Designing a minibinder against the transcriptional regulator YhcF

How can a small protein grip a surface where charged and greasy side chains lie side by side? Covering nonpolar groups is generally favorable, but taking water away from a charge is costly unless a partner replaces it. This is the problem posed by an arginine-rich site on YhcF, a GntR-family DNA-binding transcriptional regulator from Alicyclobacillus.

Target sequence: MTLDPPWQPPAWSLDPSRPLYEQISRLIRTELACGRLAPGTRLPPVRELAVHLRVTPNTVMRAYVELERDGLIQTFRGQGTFVSRDPSVVTASRRALAREAVSYVERIAESMGMSVEALIRLAKGEDEGGDSA

The starting binder, a helical protein of 86 residues: GDERLRELWREYAGEEKAEELEEYIENGEMQDLIEFVVLEFFTLARSSGSSSARRQARKAKRLLRYLFEKYGDEEDADLEEMVEEA

A model of the two together, with the target as the first chain:
């Protein structure tokens, strides 16, 4: 909708010990998944987002290219870069974030020698008396 | 003077868009130009099934090879590789 306010990136805190472009793409997917960034919305130009996040333009470019390869955004000469109007981009963003979160938890659970379910119970305090000695 | 750049741009964007290139040049915004053409290249490359889109993607890639060579910096190496692999 041309009357919707433009998306403004939140103030994000990035972890420089991990690839910054992966964090930026994940943060944009989060905005899509939560509905704050809608299909058809114009994204800021690479340089403007880079200034906002205090990263290099190439870092933002890599994030945008990743999103483009996944079909979540499109760039049109003379008009800019936009979230795809395909409403499935919301579902795709939710699935990508869920897969990322589960993969992270699976890696931690594996390193601790427990199932993901057991790890979740441990974090909630529901199974603190299980294997703990 | 960069007649090669203007020729490649003309092939990519058409004669009617010559002013767009000149604005990038006048403002010293060659990295912004590279970034824009990279993003459009990937939009075009993803648009399988259109011979027009494939032709346009090839024109964008030729322009990008020249832009990376003449106006790119060391930080562009990753982008250049991504374009070549697509």
């Amino acid at each position: 909708m041309t009357l919707d306010p433009p998306w403004q990136p939140p103030a994000w805190s990035l972890d420089p010990s991990r690839p910054l472009y992966e964090q930026i793409s994940r943060l944009i997917r989060t905005e899509l998944a939560c509905g704050r960034l809608a299909p058809g919305t114009r994204l800021p130009p690479v340089r403007e987002l880079a200034v906002h996040l205090r990263v290099t333009p190439n870092t933002v470019m890599r994030a945008y290219v990743e999103l483009e390869r996944d079909g979540l955004i499109q760039t049109f000469r003379g008009q800019g870069t936009f979230v795809s109007r395909d409403p499935s981009v919301v579902t795709a963003s939710r699935r990508a974030l869920a897969r990322e979160a589960v993969s992270y938890v699976e890696r931690i659970a594996e390193s601790m020698g427990m199932s993901v379910e057991a790890l979740i119970r441990l974090a909630k305090g529901e199974d603190e008396g299980g294997d703990s000695a | 003077g960069d007649e090669r750049l203007r020729e490649l741009w003309r092939e990519y964007a058409g004669e009617e868009k010559a002013e767009e290139l000149e604005e990038y040049i006048e403002n010293g915004e060659m990295q912004d130009l590279i970034e824009f053409v990279v993003l459009e290249f990937f939009t075009l490359a993803r648009s399988s099934g259109s011979s027009s889109a494939r032709r346009q993607a090839r024109k964008a890639k030729r322009l990008l090879r020249y832009l990376f060579e003449k106006y790119g910096d060391e930080e562009d190496a990753d982008l250049e590789e991504m374009v070549e692999e697509a």

All structures and binding effects here are computed predictions, not experimental measurements. Each candidate is compared with the parent sequence, meaning the best design up to that point.

1. Is the Thr43 to Ile candidate predicted to be a poorer binder than the starting design? Yes, a poorer one. The substitution replaces a hydroxyl group with extra hydrocarbon in the binder's third helix. Neither design can be placed reliably on the target, so contacts cannot explain the decline. The starting design remains the parent sequence.

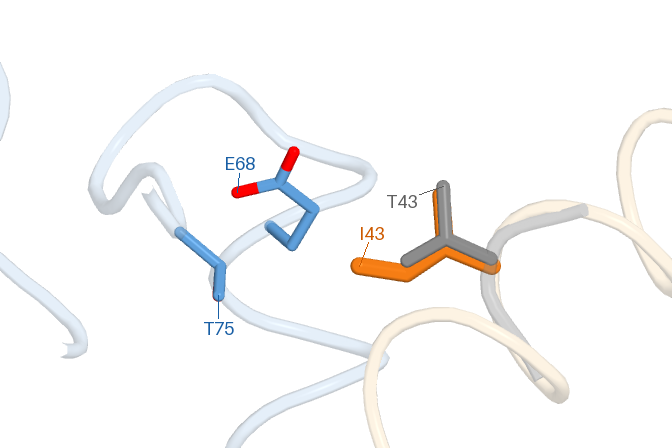
Thr43 to Ile near target Glu68 and Thr75, with the old binder overlaid on the new pose, the old side chain gray, the new one orange and target residues blue. The close-ups each come from a single predicted structure, whose polar contacts are dashed; the text counts only contacts that most of the models share.

2. True or false: Asp32 to Glu, Thr43 to Tyr and Asp78 to Gln would together boost affinity for the target? False; predicted affinity stays about level. Binder positions 32 and 43 lie in the third helix and position 78 in the fifth. The binding geometry is still uncertain, and the individual effects could be small or could cancel. The candidate is set aside.

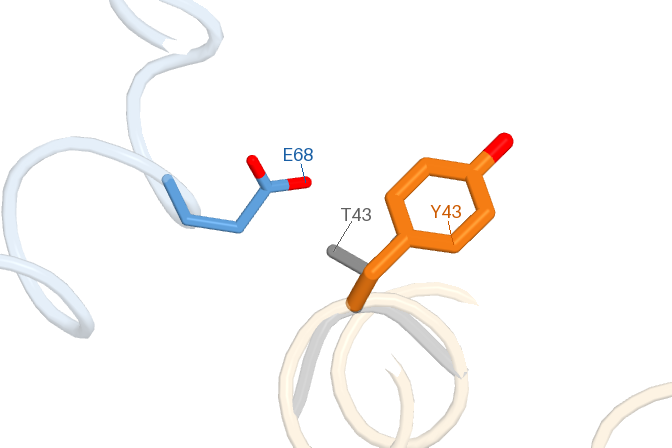
Thr43 to Tyr near target Glu68, with the old binder overlaid on the new pose.

3. Does combining Asp32 to Glu with Met82 to Leu weaken binding? No, it greatly strengthens predicted binding, and a well-defined complex appears. Binder Glu32 lies against target Arg47 and forms a salt bridge with it, while Leu82, in the binder's fifth helix, only grazes target Arg62, Val65 and Arg69. Glutamate reaches one carbon farther than aspartate, which may help it meet the arginine. Still, neither substitution is tested alone, and Glu32 brings no net gain with its companions in candidate 2. Both substitutions enter the parent sequence.

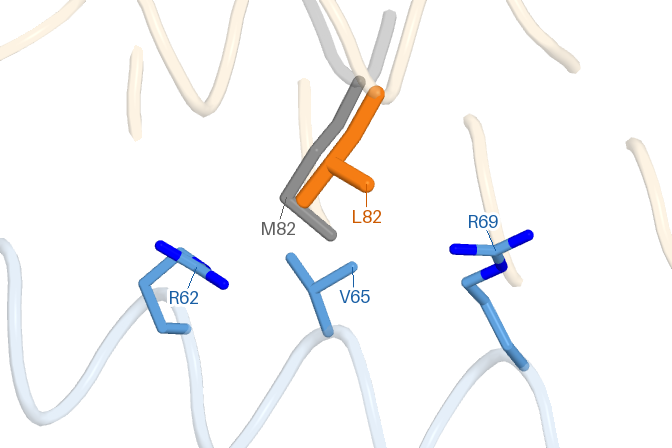
Met82 to Leu beside target Arg62, Val65 and Arg69.

4. Is the Glu35 to Trp candidate a poorer binder than the parent sequence? Yes, it is predicted to be poorer. Glu35, in the binder's third helix, forms a salt bridge with target Arg47 and rests against target Met61. Tryptophan keeps the methionine contact and reaches target Asn58, but cannot pair with a charge. Binder Phe36 also loses contact with target Phe76 and Arg77. The large ring apparently fails to repay these losses, and Glu35 stays.

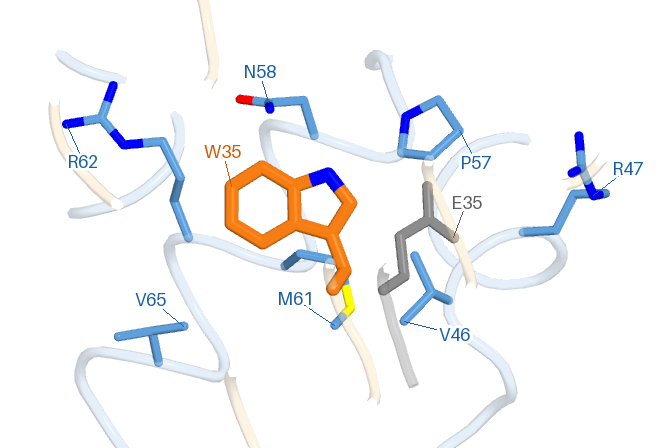
Glu35 to Trp among target residues including Arg47, Asn58 and Met61.

5. True or false: Glu20 to Val, Gln31 to Arg and Glu35 to His would raise affinity? False; computed affinity falls sharply. In the binder's second helix, Glu20 brushes target Arg77 and Gly78, whereas valine makes no lasting contact. In its third helix, Arg31 trades glutamine's faint contact with target Arg47 for a hydrogen bond to target Asn58. Binder His35 also bonds to that asparagine and meets target Pro57 and Met61, but its predecessor's salt bridge to Arg47 is gone. Removing two acids and adding a base probably suits this positive surface badly. None of the three is kept.

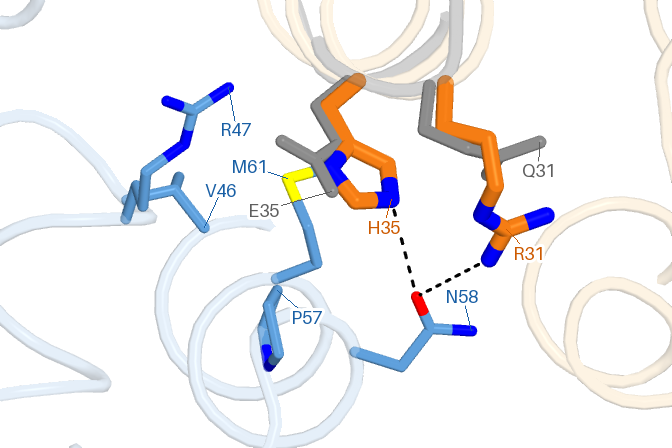
Glu35 to His and Gln31 to Arg near target Arg47, Pro57, Asn58 and Met61.

6. Do Thr43 to Asn and Asp78 to Gln weaken binding? Yes, the prediction is far weaker. In the parent sequence, Thr43 hydrogen-bonds to target Glu68 and the backbone of target Thr75 while leaning on target Gln74. Binder Asp78 forms a salt bridge with target Arg62. The candidate has no dependable placement. Asparagine may lack the shape for threonine's bonds, and glutamine lacks aspartate's charge, but their shares of the loss cannot be separated. Both are discarded.

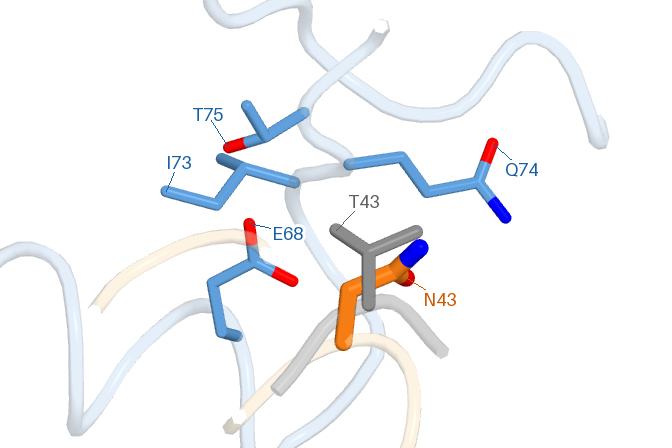
Thr43 to Asn beside target Glu68, Ile73, Gln74 and Thr75.

7. Is the candidate with Glu32 to His and Leu39 to Tyr a poorer binder? Yes, it is predicted to be far poorer, and its position on the target becomes uncertain. Histidine removes the binder acid paired with target Arg47. Leu39, in the binder's third helix, nestles among target Met61, Tyr64, Val65 and Thr75, a largely nonpolar patch where tyrosine may be too bulky. Either substitution could be responsible, and the parent sequence stands.

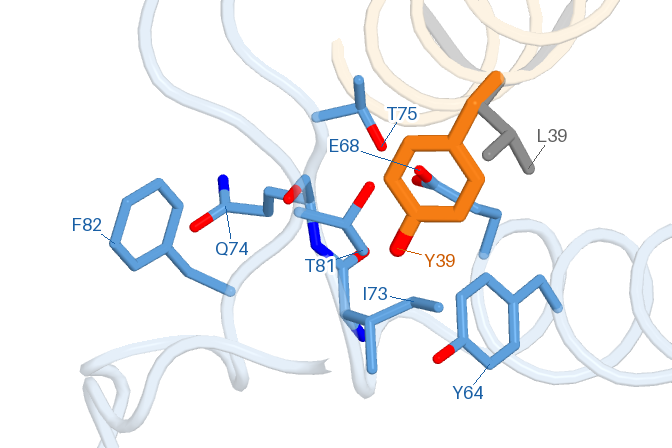
Leu39 to Tyr, overlaid on the parent's pose, near target residues including Tyr64, Glu68 and Thr75.

8. True or false: Glu32 to Gly would improve affinity? False; predicted affinity drops steeply. Glycine has no side chain to lie along target Arg47 or balance its charge, and no reliable complex emerges. This single substitution shows that binder position 32 matters, although glycine's tendency to loosen helices may add to the cost of losing the salt bridge. Glu32 is retained.

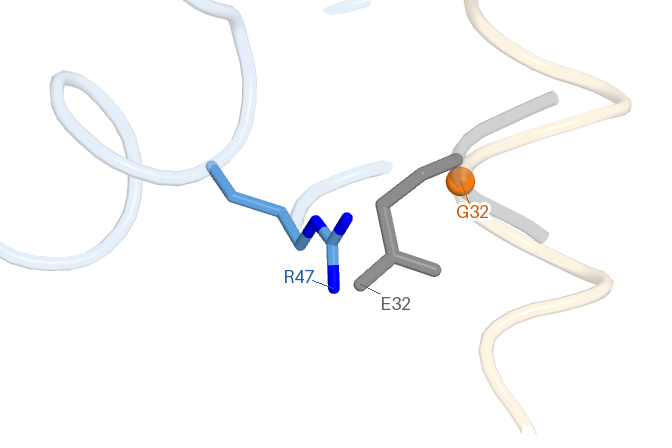
Glu32 to Gly opposite target Arg47.

9. Do Glu75 to Lys, Asp78 to His and Leu79 to Lys weaken binding? Yes, modelled binding is much weaker. All three sit in the binder's fifth helix, where Glu75 makes a backbone hydrogen bond with target Asn58, Asp78 pairs with target Arg62, and Leu79 rests on target Met61. The candidate finds no convincing orientation. A likely reason is that a more positive helix repels the arginine while also giving up a hydrophobic contact. The set is rejected.

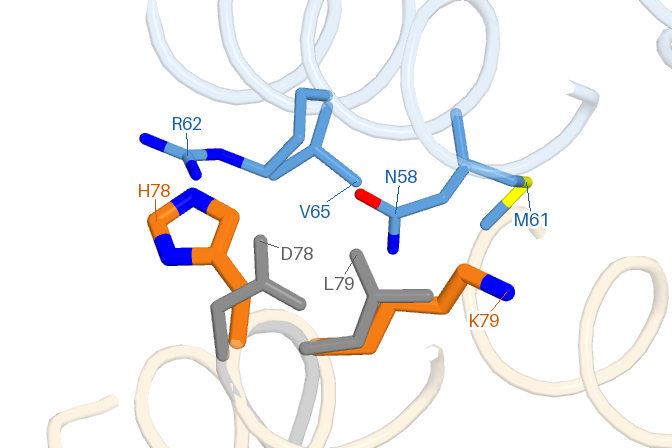
Leu79 to Lys and Asp78 to His, overlaid on the parent's pose, near target Asn58, Met61, Arg62 and Val65.

10. Is the Leu39 to Lys candidate a poorer binder than the parent sequence? Yes, far poorer in the prediction, with no trustworthy binding geometry. In leucine's place, lysine would bring a charge up against target Met61, Tyr64 and Val65, where shedding its water is probably costly. Because it comes alone, this substitution supports a hydrophobic role for binder position 39 more directly than candidate 7 does. Leucine stays.

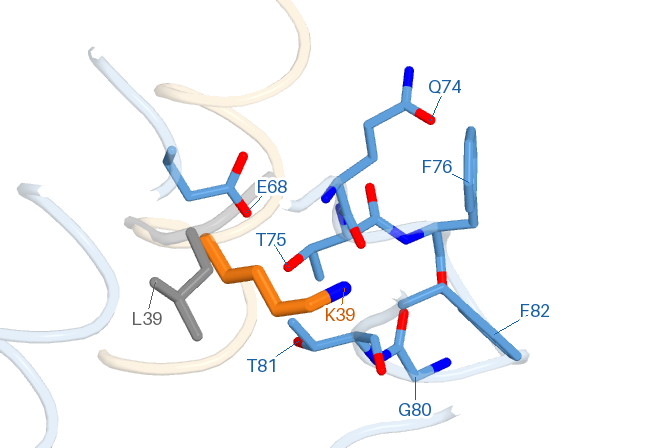
Leu39 to Lys, overlaid on the parent's pose, near target residues including Glu68, Gln74 and Thr75.

11. True or false: Arg46 to Phe would boost affinity? False; expected affinity goes down. Arg46, in the binder's third helix, hydrogen-bonds to the backbone of target Glu68 and lies against target Arg69 and Gly71. Phenylalanine contacts target Glu68 and Arg69, but its ring cannot donate that bond. Elsewhere, binder Ala13, Leu39 and Phe42 lose contact with target Arg77, Val65 and Arg69, respectively. Binder Leu79 gains contact with target Asn58, while binder Lys17 approaches the like charge of target Arg77. The missing bond may thus unsettle the wider interface, and Arg46 is kept.

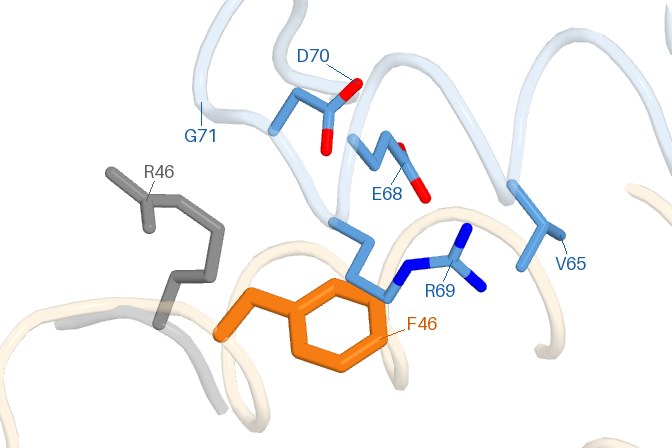
Arg46 to Phe near target residues including Glu68, Arg69 and Gly71.

12. Does Glu20 to Ser weaken binding? Yes, it is predicted to. Binder Glu20 only skims target Arg77 and Gly78, and serine has no persistent contact at all. So light a touch explains little, but opposite charges attract at a distance, and losing that attraction would also fit the Val20 in candidate 5. The parent sequence keeps Glu20.

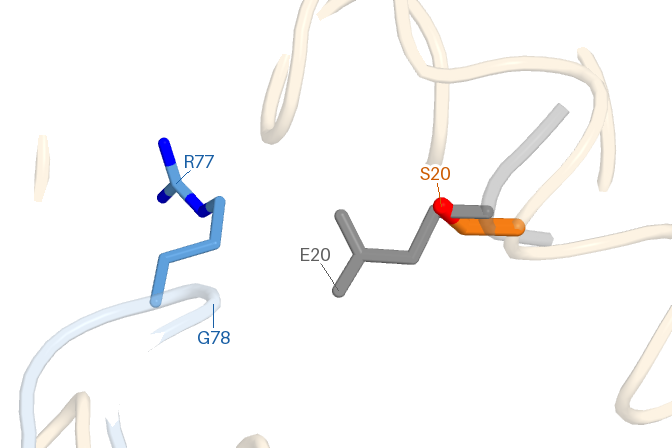
Glu20 to Ser near target Arg77 and Gly78.

13. Is the Phe36 to Glu candidate a poorer binder? No, it is predicted to be a better one. Phe36, in the binder's third helix, presses against target Thr75, Phe76 and Arg77, whereas glutamate makes only glancing contact with target Thr75, Arg77 and Gly78. Binder Trp9 takes over from Ala13 against target Arg77, and binder Lys17 comes close to that same positive residue. Binder Thr43 gains a backbone hydrogen bond with target Glu68, while binder Leu39 loses touch with target Val65. The gain may come from placing an acid near the arginine, from these rearrangements, or both. Glu36 joins the parent sequence.

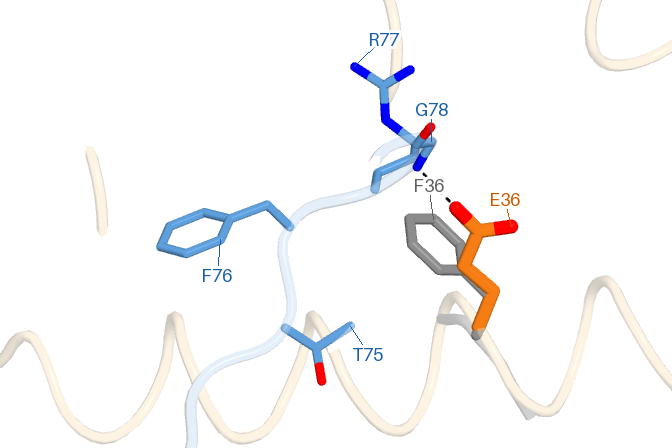
Phe36 to Glu beside target Thr75, Phe76, Arg77 and Gly78.

14. True or false: Glu40 to His would raise affinity? True, predicted affinity goes up. Glu40, in the binder's third helix, lies against target Arg77, forming a salt bridge with it and a hydrogen bond to its backbone. Histidine gives up both bonds and settles against target Thr75 and Arg77. Target Glu68 also loses a contact with binder Leu39 and its backbone hydrogen bond with binder Thr43. These contacts do not readily explain the gain. Perhaps, with Glu36 one helical turn away, a ring is more useful here than another acid. His40 is carried forward.

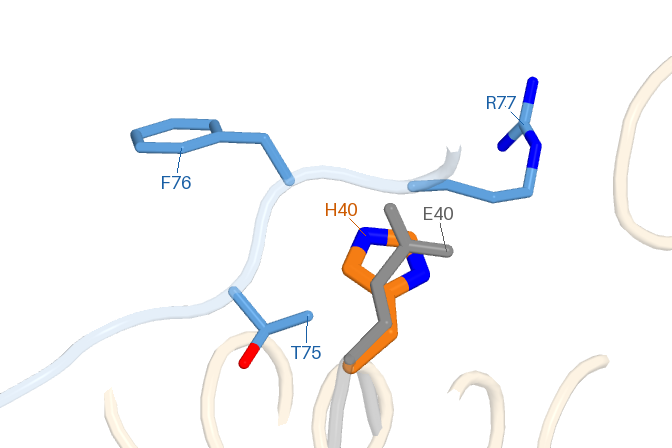
Glu40 to His beside target Thr75, Phe76 and Arg77.

15. Do Lys59 to Asn and Asp78 to Glu weaken binding? No, computed binding looks essentially unaffected. Position 59, in the binder's fourth helix, has no regular target contact with either side chain. Binder Glu78 keeps the salt bridge to target Arg62 and lies against that residue, but lacks aspartate's hydrogen bond to target Asn58. Charge may matter more than length here. The parent sequence is unchanged.

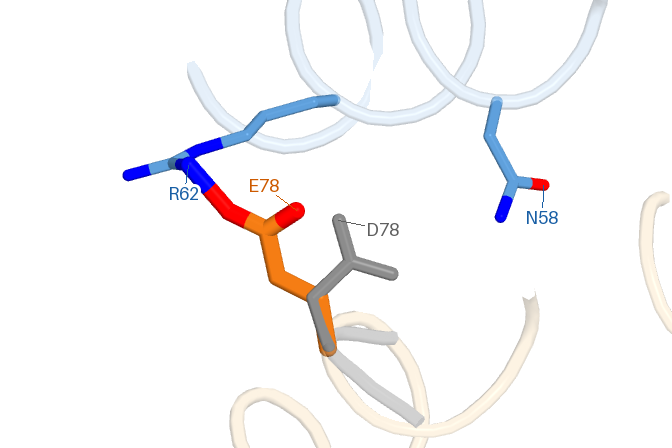
Asp78 to Glu near target Asn58 and Arg62.

16. Is the candidate with Lys17 to Ala, Glu19 to Asp and Ser47 to Gln a poorer binder? No, it is modelled as a better one. Lys17, in a binder loop, holds a positive charge near target Arg77, while neutral alanine just brushes that residue. Binder positions 19, in the second helix, and 47, in the third, make no sustained target contact before or after. Relief of repulsion is the most plausible explanation, though Ala17 is not tested alone. All three substitutions are kept.

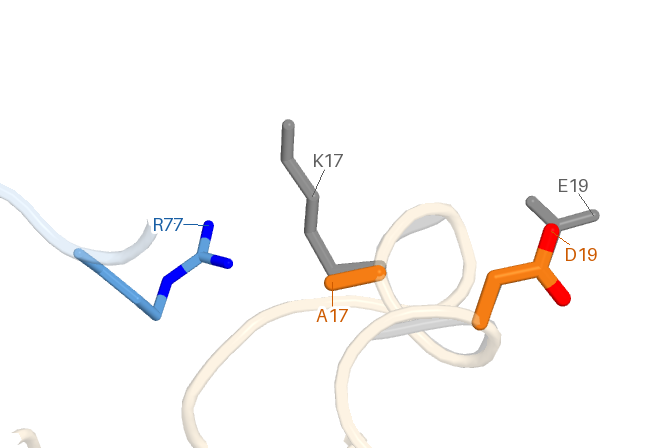
Lys17 to Ala and Glu19 to Asp, shown with target Arg77.

Candidate 16 is the best design overall, with a confidently modelled interface and far better predicted binding than the start. It carries Lys17 to Ala, Glu19 to Asp, Asp32 to Glu, Phe36 to Glu, Glu40 to His, Ser47 to Gln and Met82 to Leu.

Final sequence: GDERLRELWREYAGEEAADELEEYIENGEMQELIEEVVLHFFTLARQSGSSSARRQARKAKRLLRYLFEKYGDEEDADLEELVEEA

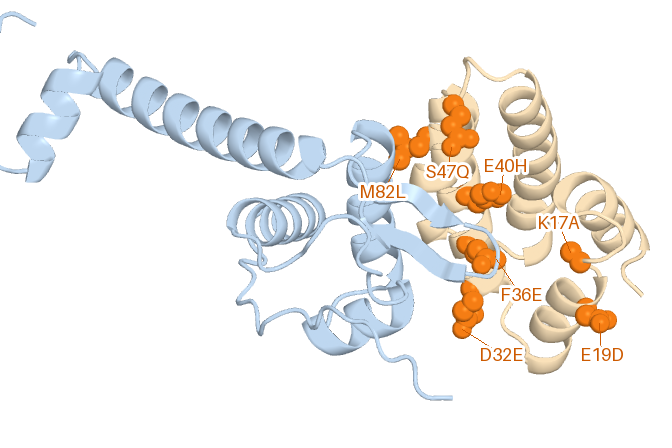
The whole final complex, with the target pale blue, the binder pale orange and the side chains that differ from the start as orange spheres.

What does this target want from a binder? The predictions favor a hydrophobic center bordered by acids, with the binder's third helix carrying much of the interface. Binder Leu39 sits against target Met61, Tyr64, Val65 and Thr75. Binder Val38 and Leu79 help cover the methionine, and binder Phe42 the valine. Around them, the favored acids are binder Glu32 and Glu35 for target Arg47, and Asp or Glu at binder position 78 for target Arg62. Hydrogen-bond donors also fit, with binder Thr43 bonding to target Glu68 and the Thr75 backbone, and binder Arg46 to the Glu68 backbone.

Around target Arg77, the predictions favor a mixture of charge and packing. In the final model, binder Glu20 forms a salt bridge with it, binder Trp9, Tyr12, Ala13, Glu36 and His40 lie against it, and binder position 17 is small and neutral. An acid is not best at every position, since histidine outperforms a salt-bridging glutamate at binder position 40. The predictions argue against adding positive charge opposite the target's arginines, putting lysine in the hydrophobic center, removing the acids at binder positions 20, 32 and 35, or trading the hydrogen bond of binder Arg46 for a nonpolar ring.